Client: The target is a DUF1642 domain-containing protein from Bradyrhizobium, possibly a single domain: MPVTFKDILQAFEFADVSGGMGECHTFVCRQTGKIYYQFDDDSLQDLEEDELPDDIEDEAKYLRIPNSRDFDLGKPLVIAFVRELLPDDLDEVRYFFSKRGAYQKFKALLSRRRAIGAWHDYRNKATERALRDWCEVHSIEIVD

The starting minibinder is: QPPSRRAFFYLNKKEIREEAERLINDSDEDLSELKKEMEKATTRRDLLFVLVRISKYIFLDENQ

Predicted structure:
Amino acid sequence: MPVTFKDILQAFEFADVSGGMGECHTFVCRQTGKIYYQFDDDSLQDLEEDELPDDIEDEAKYLRIPNSRDFDLGKPLVIAFVRELLPDDLDEVRYFFSKRGAYQKFKALLSRRRAIGAWHDYRNKATERALRDWCEVHSIEIVD
Amino acid sequence: QPPSRRAFFYLNKKEIREEAERLINDSDEDLSELKKEMEKATTRRDLLFVLVRISKYIFLDENQ
């Protein structure tokens, strides 16, 4: 089946939900481009229409879709955004990440700067670039 | 008590729509485009996708 960028992004976002109970891992079949969702809670797996292949752990057949950390879309992206668009706040943001609750503090800063929308646009564009580059590197064809 | 982003996976379609509406209504941000996407979604997976995106927009459960 052909896959769209939305399909890849959806799988990325599901797998990117923080770890813990209900964690999701997503895979793309190298040959077909079909996407599979693996939940660590079996009750959630029963709700998925497509059953996991018995050999889903075969890395020669299935690529696990990387998460935000693998793509440097967390702290490194925040620092890149602030350096580019809010440079006067860079030292303060670096200080946030030396403490607990960095993202709550970052949100408060973005609100004060009326930049929440700009941040999400920046993050969305970086995420799309990372996923499209990853698909290209692994010869995963996306039909837009 | 509000559900965490991880708990979203346990919600049925109706509960997903209710949670999205609550998050949108409680936010000071303009989420009208995501609201339109929620209205167009029909499958549970598509609804969850929109709910996860809403939760990221409002920094729900960002603890890094």
């Amino acid at each position: 089946m052909p896959v769209t960028f939305k399909d890849i992004l959806q799988a990325f976002e599901f797998a990117d939900v923080s770890g813990g109970m209900g964690e999701c891992h997503t895979f793309v079949c190298r040959q077909t481009g079909k996407i599979y969702y693996q939940f660590d809670d079996d009750s959630l797996q029963d709700l998925e229409e497509d059953e996991l292949p018995d050999d889903i752990e075969d890395e020669a057949k299935y690529l696990r879709i990387p998460n935000s950390r693998d793509f440097d879309l967390g702290k490194p992206l925040v620092i890149a955004f602030v350096r580019e668009l809010l440079p006067d706040d860079l030292d303060e943001v670096r200080y946030f990440f030396s403490k607990r609750g960095a993202y709550q503090k970052f949100k408060a800063l973005l609100s004060r700067r009326r930049a929440i929308g700009a941040w999400h646009d920046y993050r969305n564009k970086a995420t799309e670039r990372a996923l499209r580059d990853w698909c290209e590197v692994h010869s995963i064809e996306i039909v837009d | 008590q509000p559900p965490s982003r991880r708990a979203f996976f346990y919600l049925n379609k109706k509960e997903i729509r209710e949670e999205a509406e609550r998050l949108i209504n409680d936010s000071d941000e303009d989420l009208s485009e995501l609201k339109k996407e929620m209205e167009k979604a029909t499958t549970r997976r598509d609804l969850l996708f929109v709910l996860v995106r809403i939760s990221k927009y409002i920094f729900l459960d960002e603890n890094q």

How does it sit?

Consultant: Its first and fourth helices do most of the work. Binder Phe9, Leu48, Phe49 and Val52 cover a hydrophobic patch around target Phe14 and Val17. Binder Arg45 forms a salt bridge with target Glu48, as binder Lys56 does with target Glu13 and Asp16. All structures and outcomes here are model predictions, untested by experiment.

Client: What does R5F/F9I do in the first round?

Consultant: It is far inferior by the score. Binder Arg5 only grazes target Val17, while binder Phe9 nestles among target Phe14, Val17, Phe39 and Leu44. The variant has no reliable placement. Losing the Phe9 ring is a plausible cause, but the mutations come together.

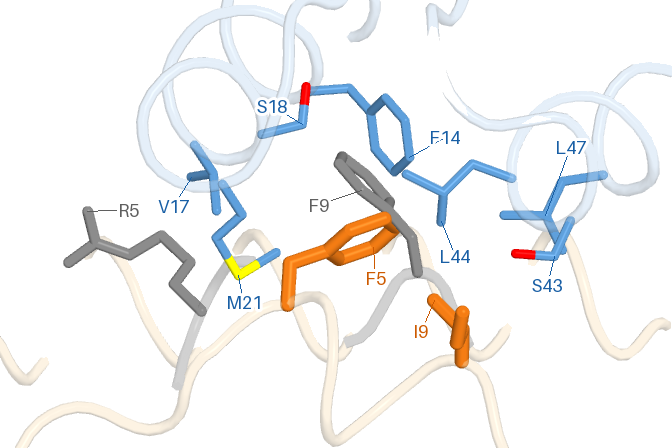
R5F/F9I near target Phe14, Val17 and Leu44, with old side chains gray, new ones orange and target residues blue. Dashes in these pictures mark polar contacts in a single prediction; a bond that most other predictions lack is treated as absent in the text.

Client: And R44L?

Consultant: The modelled interface deteriorates sharply. In the binder's fourth helix, Arg44 hardly reaches target Leu47, whereas leucine rests against it. That looks chemically favorable, so the contacts don't explain the result.

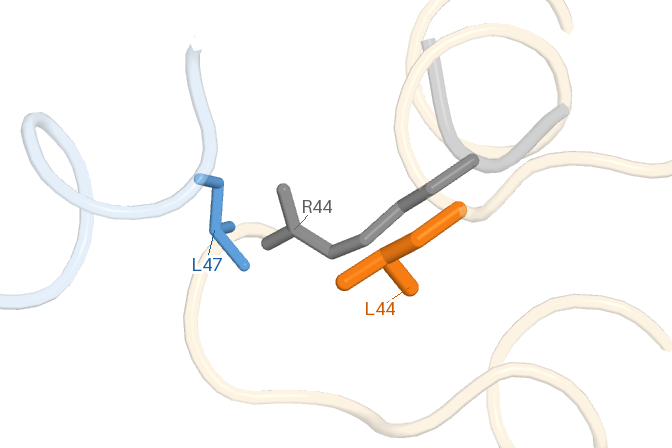
R44L beside target Leu47.

Client: What about R44G/E62V?

Consultant: The pair is predicted to diminish binding. Binder Gly44 still skims target Leu47, and loop residue Val62 adds target Val78 and Phe97 to the existing Tyr103 contact. Glycine may destabilize the helix, though neither mutation is isolated.

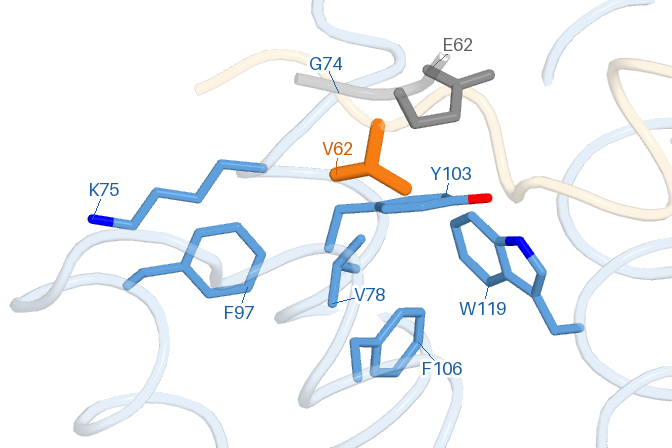
E62V near target Val78, Phe97 and Tyr103, with the old binder laid onto the new pose.

Client: How does E62H fare?

Consultant: It is inferior by the score. Histidine leans on target Tyr103 as glutamate does, but binder Asp46 loses its hydrogen bond to target Gln10. The cost may therefore arise away from the mutated loop.

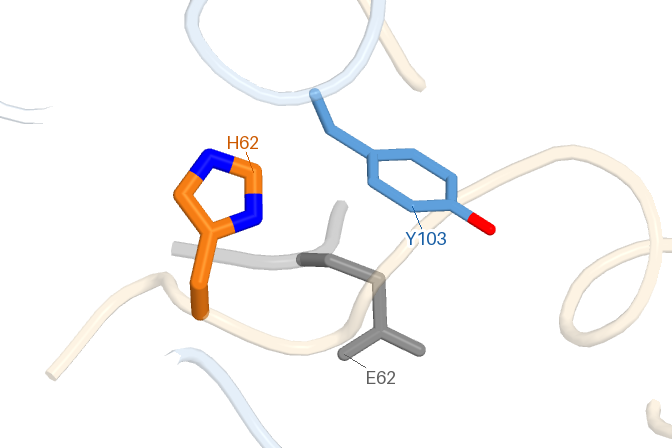
E62H beside target Tyr103, with the old binder laid onto the new pose.

Client: What happens with S55A?

Consultant: The modelled interface improves, making this the running best. Neither side chain holds a steady target contact. Alanine favors helices more than serine does, so it may act indirectly by steadying the fourth helix. The binder shifts: its Phe8 meets target Val17, its Phe9 reaches target Leu47 and its Glu29 hydrogen-bonds to target His120, although its Arg45 leaves target Gln10, Phe14 and Glu48.

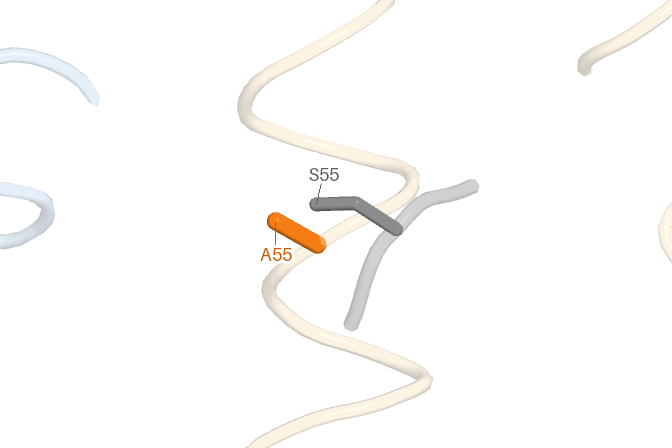
S55A, with no target residue close enough to draw.

Client: With Ala55 carried forward, what does F59L do?

Consultant: It is predicted to diminish binding greatly. Binder Phe59, in the fourth helix, has a backbone hydrogen bond with target Arg123; leucine instead lies against target Lys107. The binder moves, losing contacts with target Val17, His120 and Glu13, which may account for the drop.

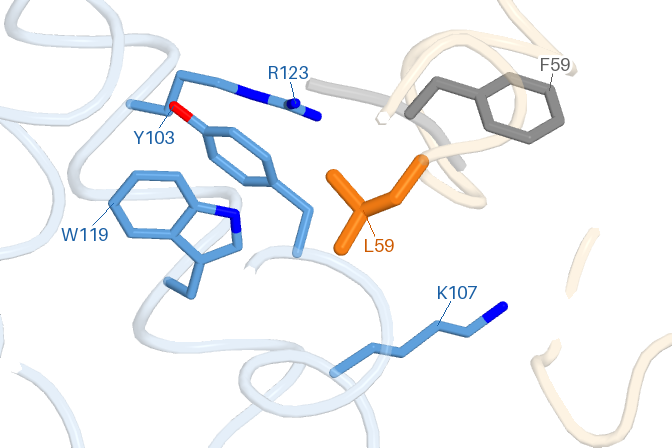
F59L near target Lys107 and Arg123.

Client: And R45K/V52I?

Consultant: This pair is superior by the score and joins the running best. Binder Arg45 has been engaging target Leu47 and Glu49; lysine instead lies along target Gln10, Phe14 and Tyr37 and pairs with Glu48. Its hydrocarbon stem and charged tip seem suited to aromatics bordered by acid. Binder Ile52 keeps valine's contacts with target Phe14 and Val17, but not Glu13, and binder Asp46 gains a salt bridge to target Lys6. Neither mutation can take sole credit.

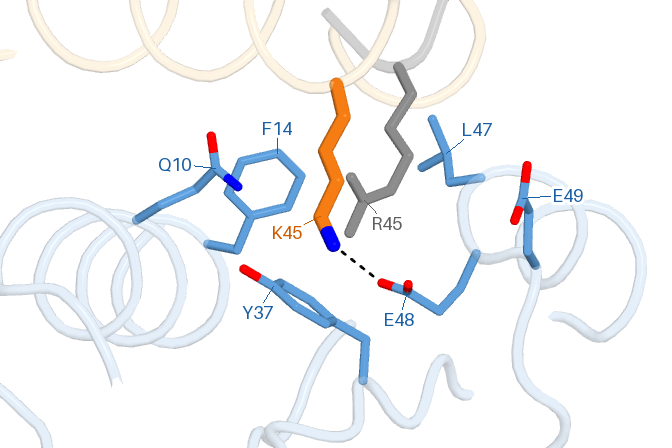
R45K among target Gln10, Phe14, Tyr37, Glu48 and Glu49.

Client: What comes of F9M?

Consultant: The modelled interface deteriorates severely. Binder Phe9 touches a broad surface including target Phe14, Val17, Phe39 and Leu44, whereas the methionine variant cannot be placed with confidence. A flexible hydrophobic chain apparently cannot replace the flat ring.

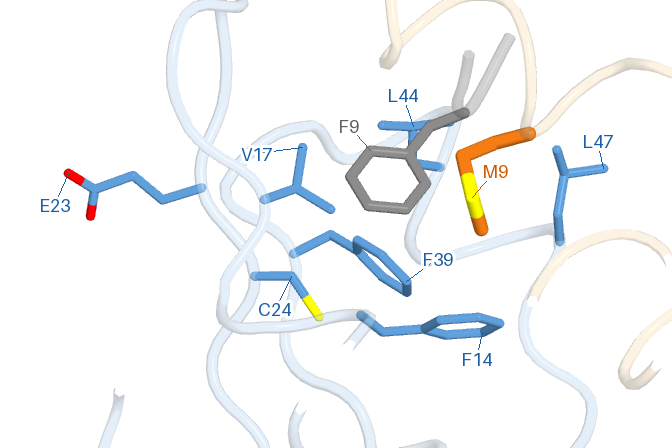
F9M among target Phe14, Val17, Phe39 and Leu44.

Client: How about L48Y/R53A?

Consultant: By the score, it is far inferior. Binder Leu48 sits against target Phe14 and Leu47, and binder Arg53 brushes target Glu13. The variant's position is uncertain. Tyrosine might crowd the patch, or the lost positive charge might matter.

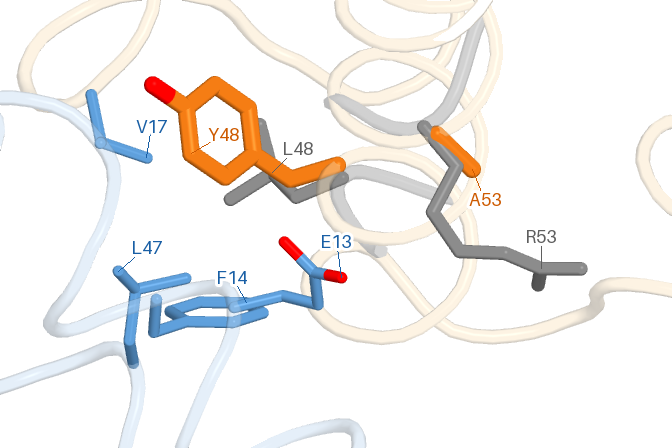
L48Y/R53A laid onto the earlier design's pose, near target Glu13, Phe14 and Leu47.

Client: What does F59L do with Lys45 and Ile52 in the binder?

Consultant: The score is about level, so the running best stands. Binder Phe59 has no steady partner here, and leucine reaches target Lys107. Binder Glu62 gains a salt bridge to target Arg123 while binder Glu29 loses one to target Lys107, so gains and losses may cancel.

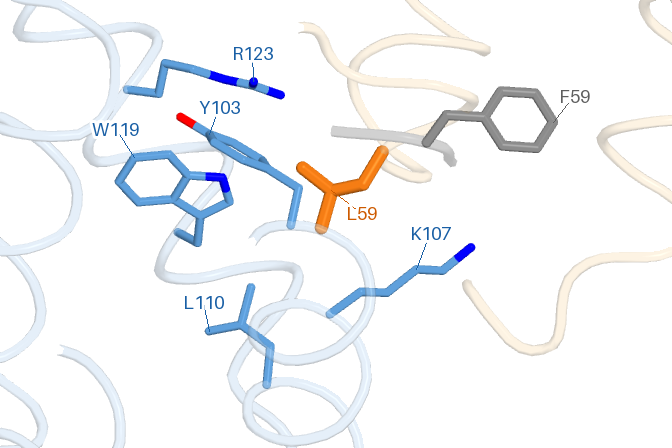
F59L near target Tyr103, Lys107 and Arg123.

Client: And F9I by itself?

Consultant: It is predicted to diminish binding. Isoleucine keeps target Phe39 and Leu44 but misses Phe14 and Val17, suggesting it is too short to span the patch. Salt bridges to target Glu48 and Lys6 also disappear.

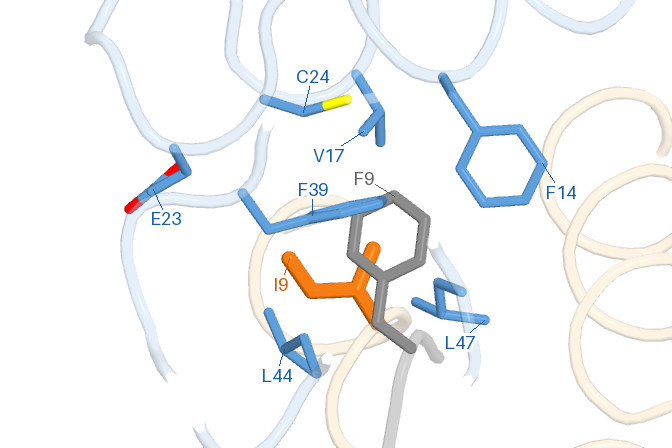
F9I among target Phe14, Val17, Phe39 and Leu44.

Client: What does the round with R6K/K45L show?

Consultant: The modelled interface deteriorates. Binder Lys6 preserves arginine's salt bridge to target Glu23. Binder Leu45 retains only target Phe14, giving up Gln10, Tyr37 and the pairing with Glu48. That makes K45L the likelier cause, though it isn't tried alone.

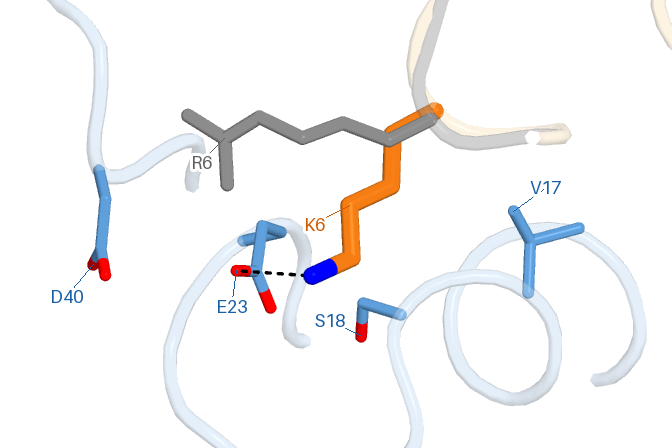
R6K near target Glu23 and Asp40.

Client: How does F49Y compare?

Consultant: Predicted binding is essentially unchanged, and the binder keeps Phe49. Both rings touch target Gln10 and Glu13, but tyrosine trades Lys6 and Leu9 for Phe14. These partly polar surroundings may accommodate its hydroxyl without rewarding it.

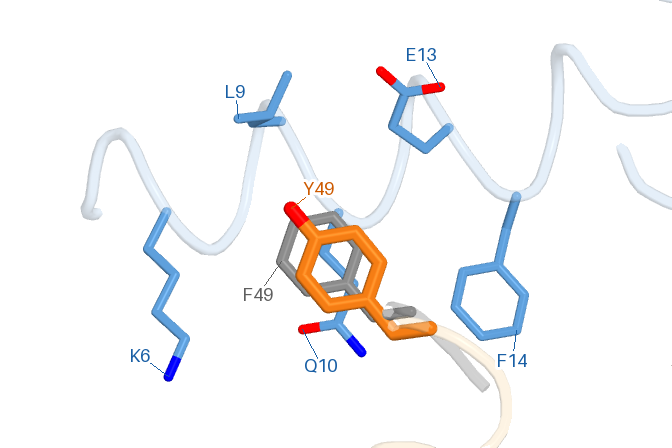
F49Y near target Lys6, Gln10, Glu13 and Phe14.

Client: And L60G?

Consultant: It is predicted to boost binding and enters the running best. In the binder's tail loop, Leu60 rests on target Lys107 and has a backbone hydrogen bond with Arg123; glycine merely skims target Tyr103 and Arg123. Binder Glu29 now settles against target Lys107, perhaps helped by the extra room or flexibility. The gain comes despite binder Asp61 approaching the like-charged target Asp16.

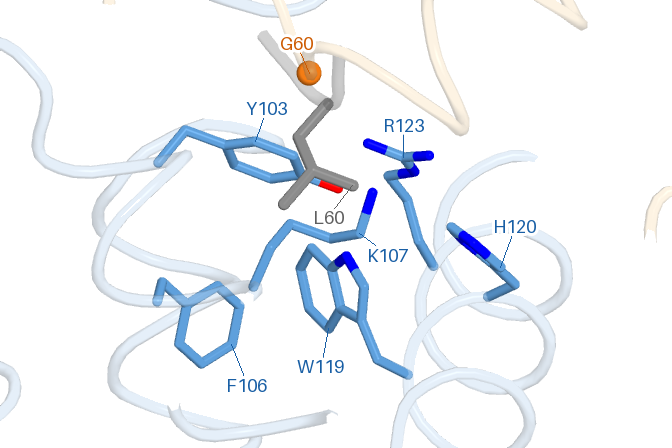
L60G near target Tyr103, Lys107 and Arg123.

Client: What about F59L next to that glycine?

Consultant: The modelled interface holds about steady, so binder Phe59 stays. Either side chain only grazes target Tyr103 and Gln104, which may be why the exchange matters little in this setting.

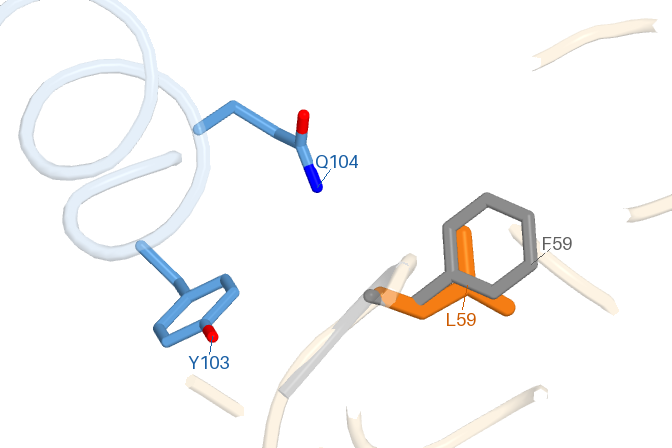
F59L beside target Tyr103 and Gln104.

Client: What does F9V do?

Consultant: It is far inferior by the score. Valine retains target Leu44 but loses Phe14, Val17 and Phe39. The small side chain probably leaves much of the hydrophobic patch uncovered.

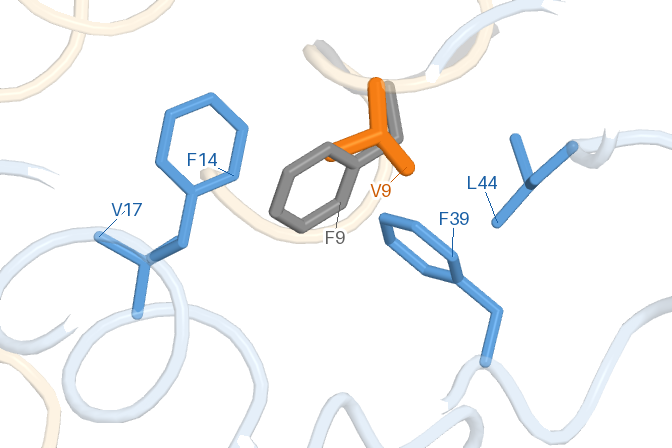
F9V among target Phe14, Val17, Phe39 and Leu44.

Client: And R5Y/E29L?

Consultant: Together they are predicted to diminish binding substantially. Binder Tyr5 makes fuller contact with target Val17 than arginine does. Binder Leu29 keeps target Ile116 but cannot reproduce glutamate's salt bridge to Lys107 or hydrogen bond to His120. Those polar losses are a plausible cause, but tyrosine's share is unknown.

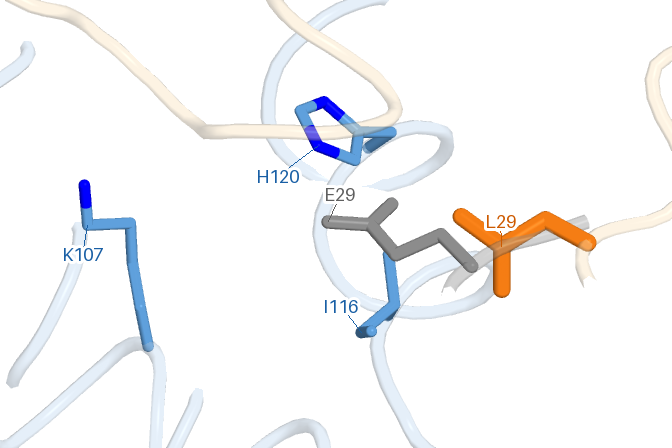
E29L near target Lys107, Ile116 and His120.

Client: How does F9Q fare?

Consultant: The modelled interface deteriorates. Glutamine touches target Met21 and Leu44, with backbone hydrogen bonds to Gly20 and Ser43, but abandons Phe14, Val17 and Phe39. The new bonds apparently don't repay the lost aromatic packing.

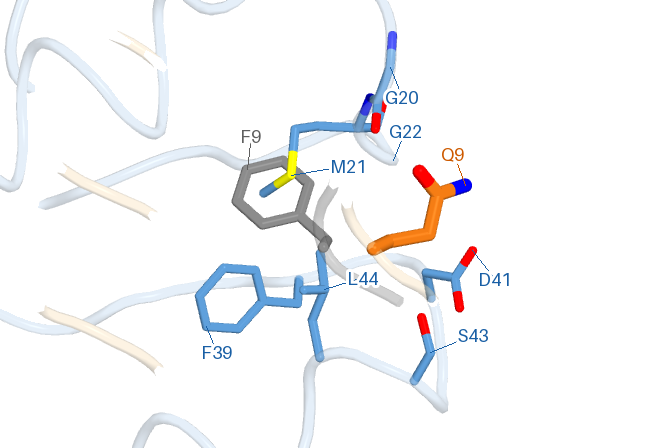
F9Q near target Gly20, Met21, Ser43 and Leu44.

Client: Which design is best overall?

Consultant: The one carrying R45K/V52I/S55A/L60G, which is far superior to the start by the score and has a confidently predicted interface: QPPSRRAFFYLNKKEIREEAERLINDSDEDLSELKKEMEKATTRKDLLFVLIRIAKYIFGDENQ

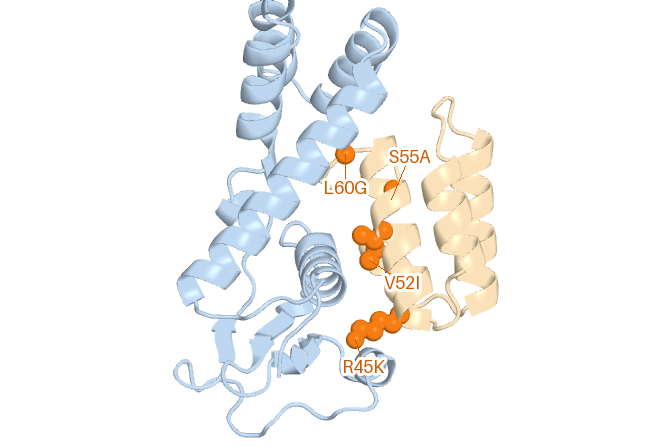
The final complex, with the target pale blue, the binder pale orange and side chains that differ from the start as orange spheres.

Client: So what does this target want from a binder?

Consultant: The predictions favor hydrophobic cover over target Phe14 and Val17, supplied by binder Phe9, Leu48 and Ile52, with an aromatic ring alongside at binder position 49. At position 9, phenylalanine outperforms methionine, isoleucine, valine and glutamine.

Around that core, they favor complementary charges: binder Lys45 to target Glu48, binder Asp46 to target Lys6, binder Lys56 to target Glu13 and Asp16, and binder Glu29 to target Lys107. Small residues suit binder positions 55 and 60, despite making little direct contact.

They argue against replacing binder Arg44 with leucine and, less certainly because those mutations come in pairs, doing the same to Glu29 or Lys45. Leucine at binder position 59 is neutral or harmful depending on the surrounding sequence, and extra hydrophobic contact alone does not ensure better predicted binding.